Designing a minibinder for a Providencia cyclophilin-like fold protein

The binder covers a patch of strands and loops on a cyclophilin-like fold protein from Providencia, where aromatic side chains lie among charged and polar ones. All structures and binding effects here are predictions from computer models, not measurements.

Target sequence: MRKLMQALSLIVLLSSSDLFAEGDVMLKIQLETSSGEIATATLIDNQPAKDFYNSLPLTLTLSDFADTEKQARGLPNSLNTKESPKGYQPKSGDLAHYKPWNNFIIFYNDDNFANGLVLLGHLDNNIVIFSQKGDITVTMTKITP

Starting binder sequence: DLDLDKLDKEEVREKLKEHKFIIKGMQADEDYLRIKVENPKGQKFNITYDLKKRKNLSPPPKL

A model of the two together, with the target as the first chain:
Amino acid sequence: MRKLMQALSLIVLLSSSDLFAEGDVMLKIQLETSSGEIATATLIDNQPAKDFYNSLPLTLTLSDFADTEKQARGLPNSLNTKESPKGYQPKSGDLAHYKPWNNFIIFYNDDNFANGLVLLGHLDNNIVIFSQKGDITVTMTKITP
Amino acid sequence: DLDLDKLDKEEVREKLKEHKFIIKGMQADEDYLRIKVENPKGQKFNITYDLKKRKNLSPPPKL
């Protein structure tokens, strides 16, 4: 009788954990620079962002393009953008993908609408890490719930 | 509106310069050209250009 009641209590706890794990889980990542600076980002709920998340960990060296973004080619797999909009208007702190080059982008200033851009997510903090001129090497890893 | 179609990469660059655009950034691979420009009024435009089709895939920049 005592062992059966304990087993039933365990089943209920496991069921509650399953319900929590099936809720709205925001995919989060850590970005760490080669100098040890840390930021986090939250990914949006779209297919390219899921594909990007599933490709982690990644280390990329980001270079400036104009005065608005850091970018790197070298995503290991193409992202599925089949259902993505034609483009969008980026905001400071956005993580993005430029379809024609299969690259990864961090915006550190607002920019105008651009065809080929796909939003992946947004920095939670520390945008200033990426606004400094010059190449920056970043390692991106999953943050597990 | 400035028409950029039917040009190669250097002709696109020169046409933008002829019309007094400031090129804020310009990068290409074999297939695509990405340009950030500013017109004399200070308006900014982002251009995605198909180098093989010689076609602007973006809204044309305004003079």
């Amino acid at each position: 009788m005592r062992k059966l009641m304990q087993a039933l209590s365990l089943i209920v706890l496991l069921s509650s954990s399953d319900l929590f794990a099936e809720g709205d889980v925001m995919l989060k990542i850590q970005l760490e620079t080669s100098s040890g600076e840390i930021a986090t980002a939250t990914l949006i709920d779209n297919q390219p962002a899921k594909d990007f998340y599933n490709s982690l960990p990644l280390t990329l060296t980001l270079s400036d393009f104009a005065d608005t973004e850091k970018q790197a080619r070298g995503l290991p797999n193409s992202l599925n953008t089949k259902e993505s909009p034609k483009g969008y208007q980026p905001k400071s702190g956005d993580l993005a993908h430029y379809k024609p080059w299969n690259n990864f982008i961090i915006f550190y200033n607002d920019d105008n609408f651009a065809n080929g851009l796909v939003l992946l997510g947004h920095l939670d903090n520390n945008i200033v890490i990426f606004s400094q001129k010059g190449d920056i090497t970043v390692t991106m890893t999953k943050i597990t719930p | 509106d400035l028409d950029l179609d039917k040009l190669d990469k250097e002709e696109v660059r020169e046409k933008l310069k002829e019309h007094k655009f400031i090129i804020k950034g310009m990068q290409a691979d074999e297939d695509y050209l990405r340009i950030k420009v500013e017109n004399p009024k200070g308006q900014k435009f982002n251009i995605t250009y198909d180098l093989k089709k010689r076609k602007n895939l973006s809204p044309p920049p305004k003079l």

The binder has 63 residues, and every residue named with a higher number belongs to the target. Each design makes replacements in the parent, the best binder so far, and is compared with it.

1. Problem: What do Y32W in the binder's second strand and K44E and N46G in its third do? Solution: Predicted affinity decreases sharply, and the model cannot place the binder reliably. In the parent, Tyr32 rests on target Pro100, the Lys44 backbone hydrogen-bonds to Asn112, and Asn46 bonds to Asp111 and the backbone of Asn112 and Phe113. Glycine has no side chain to do this, though any replacement could be responsible.

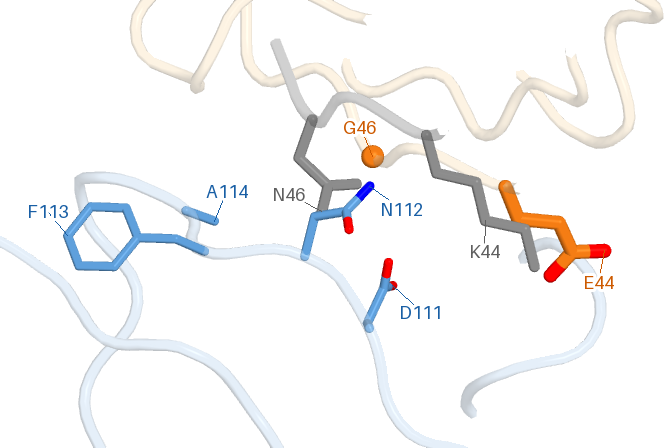
N46G and K44E near target Asp111 to Ala114, with old side chains gray, new ones orange and target residues blue. In every panel, a dashed line is a polar contact in that particular model; some don't hold up in repeat predictions, and the text doesn't count them.

2. Problem: How does the binder respond to D1M at its N-terminus with K24L and A28S in the first strand? Solution: Predicted affinity is essentially unchanged, so the parent stays. Position 1 makes no lasting contact, and position 24 only grazes target Ala66. Ser28 gains a backbone hydrogen bond to Arg73 and Tyr32 reaches Trp101, without evident net benefit.

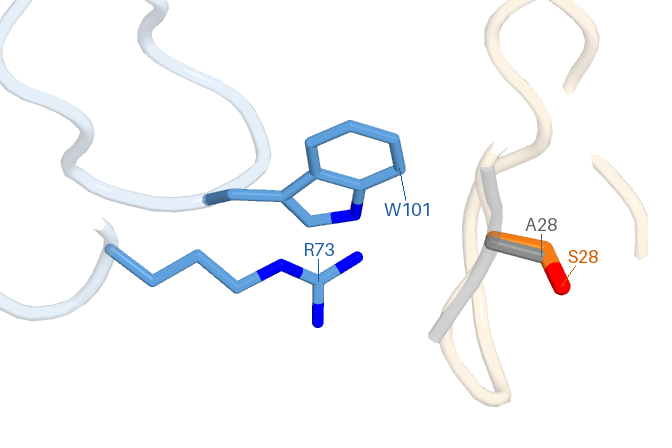
A28S beside target Arg73 and Trp101.

3. Problem: What follows from Q27E in the first strand and T48L in the third? Solution: The pair is predicted to strengthen binding and is carried forward. Glu27 keeps glutamine's contacts with target Phe65, Trp101 and Gln71, while its negative charge adds a salt bridge to Arg73. Leu48 trades threonine's hydrogen bonds to Tyr98 and Asn115 for nonpolar contact with Pro100. Either gain may outweigh the lost bonds, including that of Lys36 to Thr68.

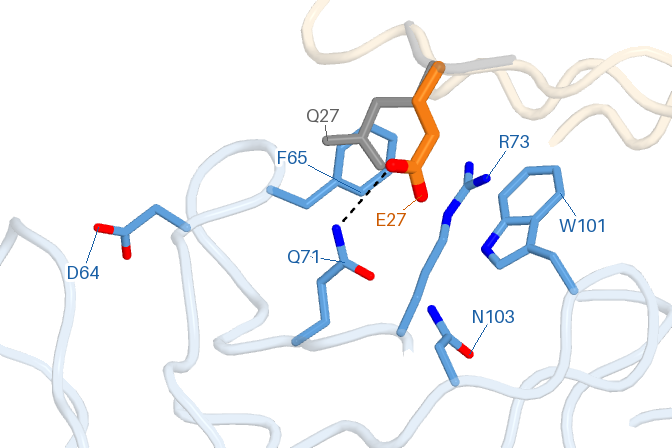
Q27E among target Phe65, Gln71, Arg73 and Trp101.

4. Problem: What is the effect of E18K in the helix and M26W in the first strand? Solution: Predicted binding holds about level, and neither is kept. The charge reversal is off the interface, and tryptophan, despite its size, only brushes target Phe65, as methionine does.

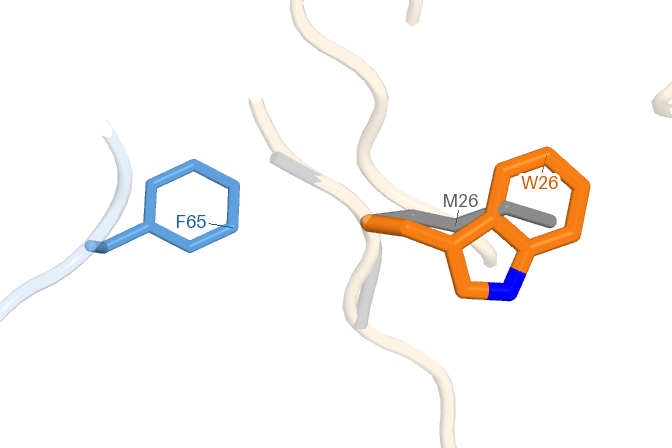
M26W near target Phe65.

5. Problem: What happens when A28S is paired with K20G in a binder loop? Solution: Predicted affinity increases, giving a new parent. The contacts do not explain why: position 20 has no lasting hold on the target, and Ser28, like alanine, only skims Arg73 and Trp101.

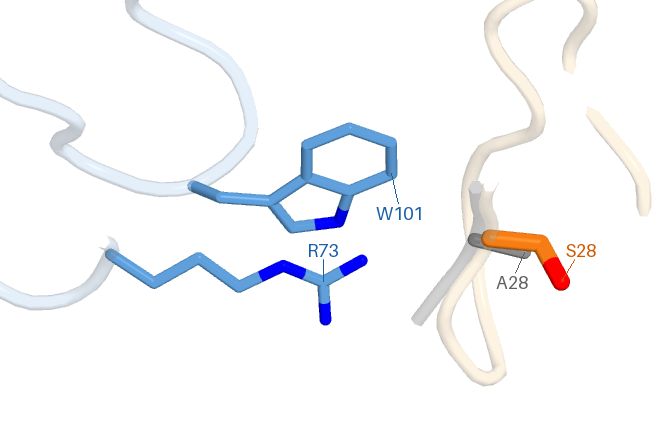
A28S with target Arg73 and Trp101.

6. Problem: How do R34F and K36W in the second strand fare with K44G? Solution: They are predicted to destabilize the complex severely, leaving no dependable binding pose. In the parent, Arg34 lies against target Phe65, Tyr98 and Trp101 and forms a salt bridge with Glu69, while Lys36 pairs with Glu69 and Asp111. Aromatic rings cannot supply these positive charges, a plausible cause, although glycine may also loosen the third strand.

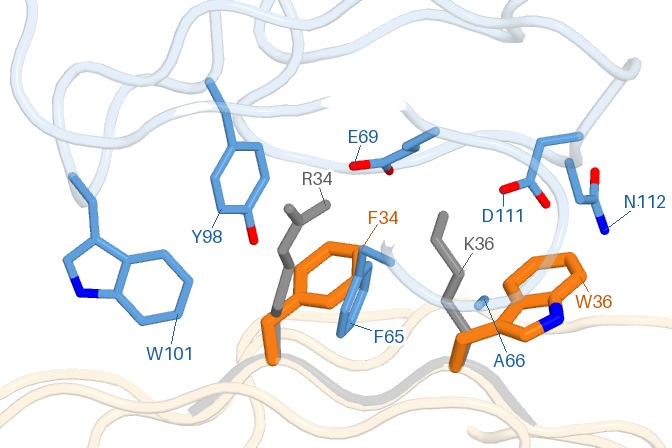
K36W and R34F, laid onto the parent's pose, near target Phe65, Glu69 and Asp111.

7. Problem: What comes of G25A and M26W, neighbors in the first strand? Solution: Predicted affinity decreases, and the parent stands. Alanine's methyl group settles against target Phe65 and Ala66, which glycine hardly reaches, and Trp26 stays marginal. Lys36 loses its close packing with Glu69, but the contacts give no clear cause.

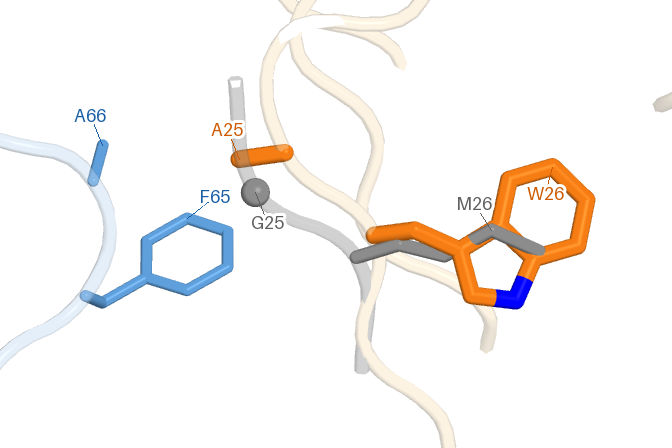
G25A and M26W beside target Phe65 and Ala66.

8. Problem: What does G25A do alongside neighboring K24Y and the loop replacement D8T? Solution: This set is predicted to stabilize the complex and becomes the parent. Ala25 again meets target Phe65 and Ala66, Tyr24 grazes Asn112, and Thr8 is off the interface. Arg34 gains a hydrogen bond to Gln71, while Lys44 loses its bond to Asn112 and Lys36 its packing with Glu69. Given design 7, the added methyl seems not to explain the gain by itself.

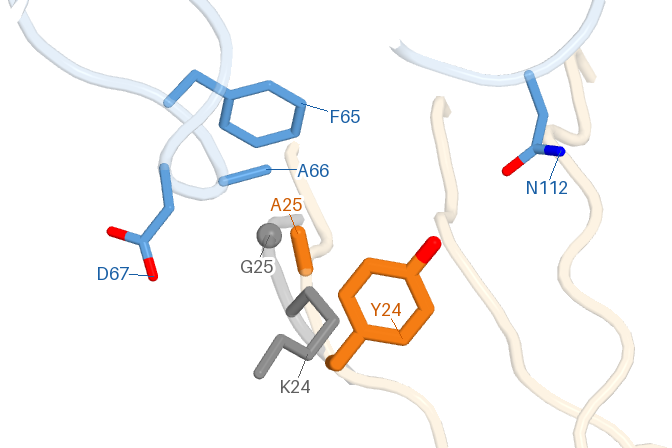
G25A and K24Y near target Phe65, Ala66, Asp67 and Asn112.

9. Problem: What results from Y32K in the second strand and L48I in the third? Solution: Binding is predicted to weaken greatly, with the binder's position left uncertain. The parent's Tyr32 and Leu48 both touch target Pro100, and Tyr32 also meets Trp101. Lysine lacks a flat ring and isoleucine branches closer to the backbone, so either may fit this nonpolar spot poorly.

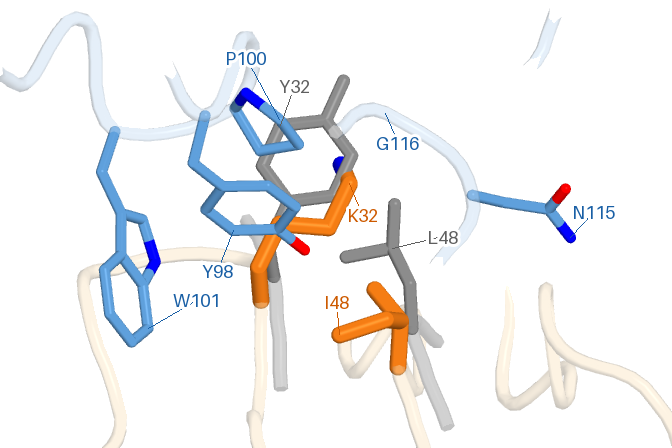
L48I and Y32K around target Tyr98, Pro100 and Trp101.

10. Problem: How do Y32F, R34N and N46F affect the second and third strands? Solution: Predicted affinity decreases steeply, and no trustworthy pose emerges. Position 32 loses only a hydroxyl, but asparagine lacks the reach and charge Arg34 offers target Glu69, and phenylalanine cannot make Asn46's side-chain hydrogen bonds. Their separate costs are unknown.

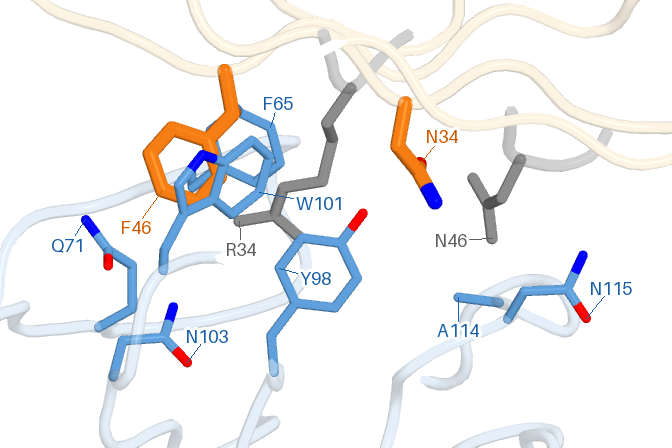
R34N and N46F near target Phe65, Tyr98, Trp101 and Ala114.

11. Problem: What if both positions 32 and 48 become acidic, through Y32E and L48E? Solution: The complex is predicted to be far less stable. Glu32 hydrogen-bonds to target Tyr98 but leaves Trp101, and Glu48 gives up Pro100 for Tyr98, Ala114 and Asn115. Glu27 and Arg34 both lose their bonds to Gln71. The new polar contacts probably cannot repay the cost of partly burying neighboring negative charges.

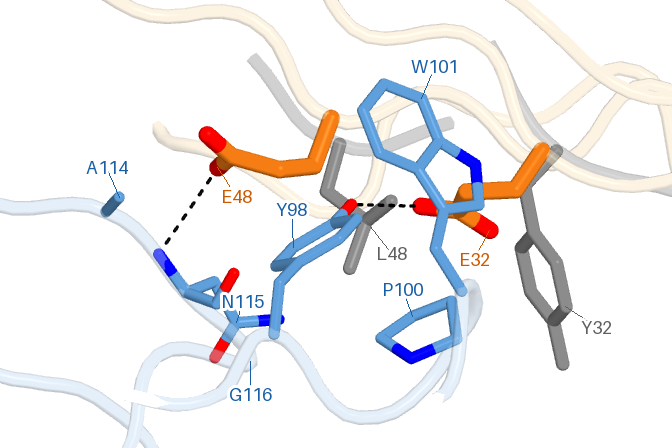
L48E and Y32E beside target Tyr98, Pro100 and Asn115.

12. Problem: What do R34K and L48I do with L57F in the binder's C-terminal loop? Solution: A large decrease in affinity is predicted, and the binder shifts. Lys34 still pairs with target Glu69 but abandons Tyr98, Trp101 and Gln71, while Ile48 moves from Pro100 to Tyr98 and Trp101. Phe57 meets Pro100 and loses leucine's backbone bond to Asn115. Conserving charge and nonpolar character is apparently not enough here.

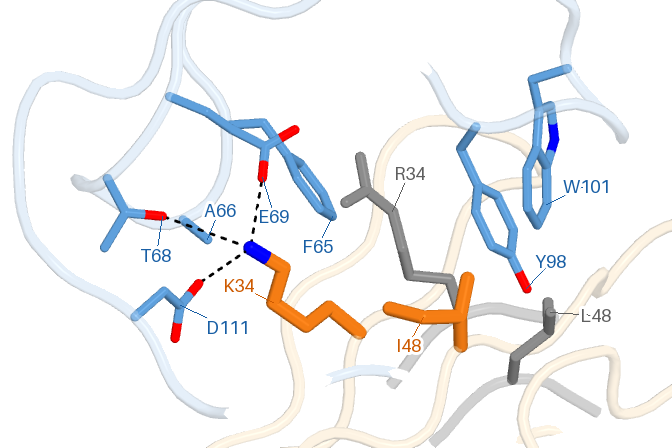
R34K and L48I among target Phe65, Glu69, Tyr98 and Trp101.

13. Problem: What is the result of Y24Q in the first strand and P59G in the C-terminal loop? Solution: They are predicted to weaken binding. Gln24 loses tyrosine's faint contact with target Asn112, and Gly59 lacks the ring that proline sets against Phe113. Hydrogen bonds from Asp29 to Trp101 and Arg34 to Gln71 also vanish. Glycine may additionally leave the loop too flexible.

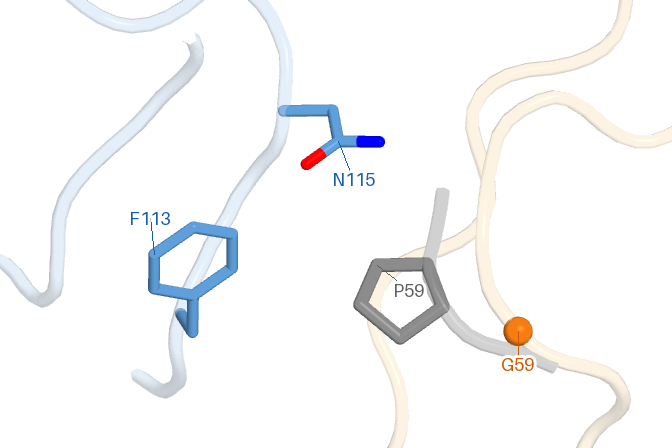
P59G near target Phe113 and Asn115.

14. Problem: How does methionine serve in the second and third strands, as R34M and L48M? Solution: Predicted affinity decreases drastically, and the model finds no convincing arrangement. Methionine is long and nonpolar but cannot reproduce Arg34's salt bridge to target Glu69. It may also fit Pro100 less well than the branched Leu48.

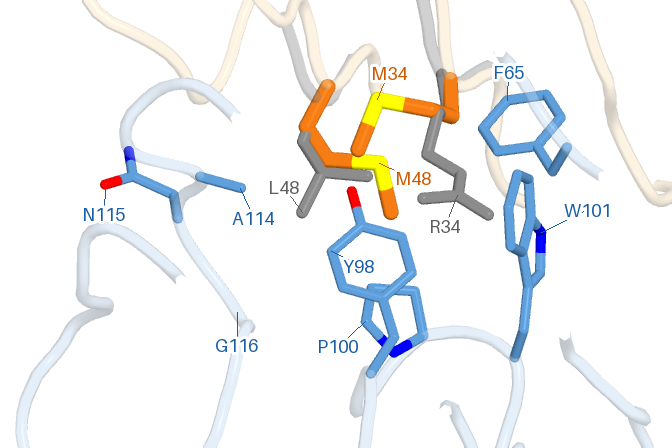
R34M and L48M near target Phe65, Tyr98, Pro100 and Trp101.

15. Problem: What follows S28G in the first strand and L57Y in the C-terminal loop? Solution: The pair is predicted to destabilize the complex strongly, and the binder moves. Tyr57 exchanges the backbone bond to target Asn115 for contact with Pro100, and Gly28 grazes Phe65 instead of Arg73 and Trp101. Ala25 and Glu27 leave Phe65, with Glu27 nearing the like-charged Asp67. The echo of design 12 suggests that a ring at 57 favors a poorer pose.

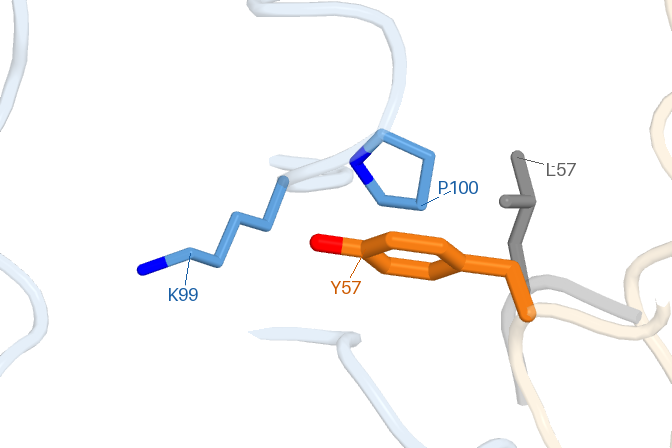
L57Y near target Lys99 and Pro100, with the parent laid onto the new pose.

16. Problem: What about E27D in the first strand and D29P in the following loop? Solution: Predicted affinity decreases. Asp27 keeps the charge and touches target Phe65, but seems too short for Gln71, Arg73 and Trp101. Pro29 rests against Trp101 without aspartate's hydrogen bond. Glu30 takes over pairing with Arg73, but Asn46 loses its bond to Asp111.

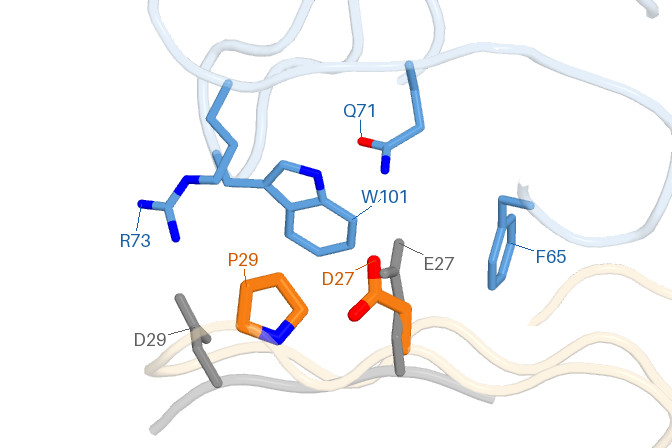
E27D and D29P beside target Phe65, Gln71, Arg73 and Trp101.

17. Problem: How does the first strand respond to A25G and E27M? Solution: Binding is predicted to weaken markedly. Gly25 retains only a glancing touch on target Phe65 and Ala66. Met27 still lies against Phe65 and Trp101, but neither hydrogen-bonds to Gln71 nor pairs with Arg73, suggesting that length alone is insufficient.

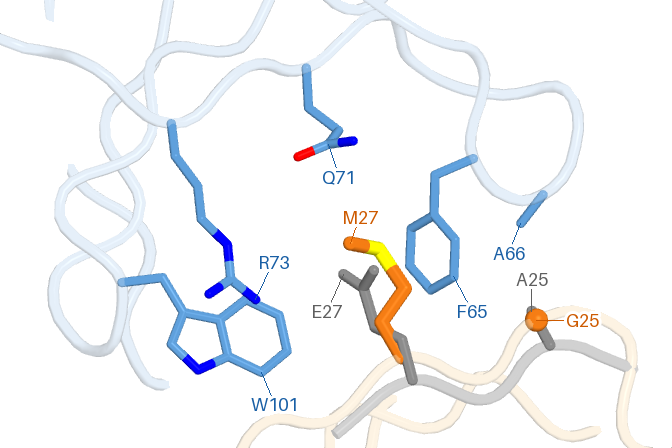
E27M and A25G near target Phe65, Ala66, Gln71 and Arg73.

18. Problem: What happens when E27Q and L48T restore the starting residues? Solution: Predicted affinity decreases, mirroring design 3. Gln27 loses the salt bridge to target Arg73, which Asp29 picks up, and Thr48 leaves Pro100 to regain its bonds to Tyr98 and Asn115. This supports Glu27 and Leu48 as a pair without separating them.

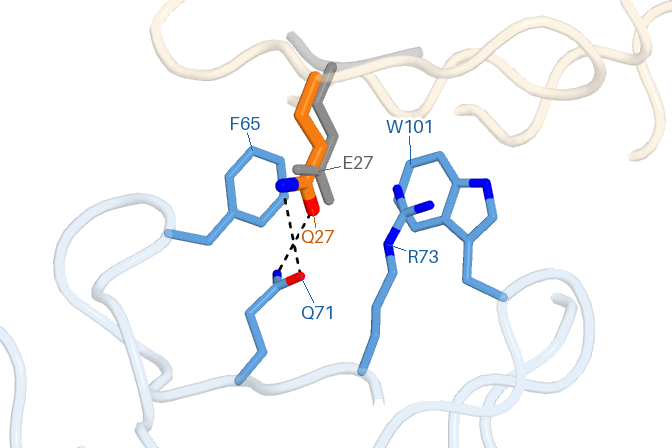
E27Q among target Phe65, Gln71, Arg73 and Trp101.

19. Problem: What does M26W do with I35A in the second strand? Solution: They are predicted to stabilize the complex, and both are kept. Trp26 still only brushes target Phe65 and position 35 is off the interface, but Tyr24 now lies against Ala66. Since M26W brings no gain in designs 4 and 7, the smaller alanine may make room for it within the binder, though the contacts cannot confirm this.

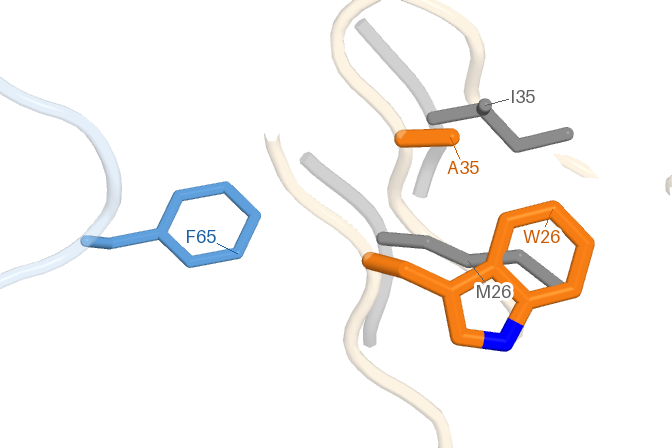
M26W and I35A with target Phe65.

Design 19 is the best overall, with a confidently modelled interface and far higher predicted affinity than the start. It carries D8T, K20G, K24Y, G25A, M26W, Q27E, A28S, I35A and T48L.

Final binder sequence: DLDLDKLTKEEVREKLKEHGFIIYAWESDEDYLRAKVENPKGQKFNILYDLKKRKNLSPPPKL

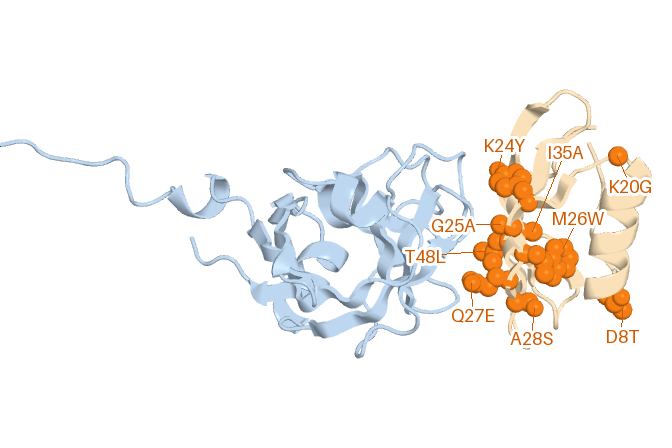
The final complex, with the target pale blue, the binder pale orange and side chains differing from the start as orange spheres.

What does this target want? The predictions favor long, charged side chains that lie across its aromatic residues and reach an opposite charge: binder Glu27 for target Arg73, Arg34 for Glu69, and Lys36 for Glu69 and Asp111. They favor Tyr32 and Leu48 covering Pro100, Asp29 bonding to Trp101, and a small polar Asn46 against the loop from Asp111 to Ala114. At the edges, Tyr24 and Ala25 meet Ala66, the Leu57 backbone bonds to Asn115, and Pro59 rests on Phe113.

The predictions argue against shortening or neutralizing position 27, replacing Tyr32, Arg34, Lys36 or Asn46, putting acids at 32 and 48, and placing a ring at 57. Because every design combines replacements, these preferences are inferences from the pattern as a whole.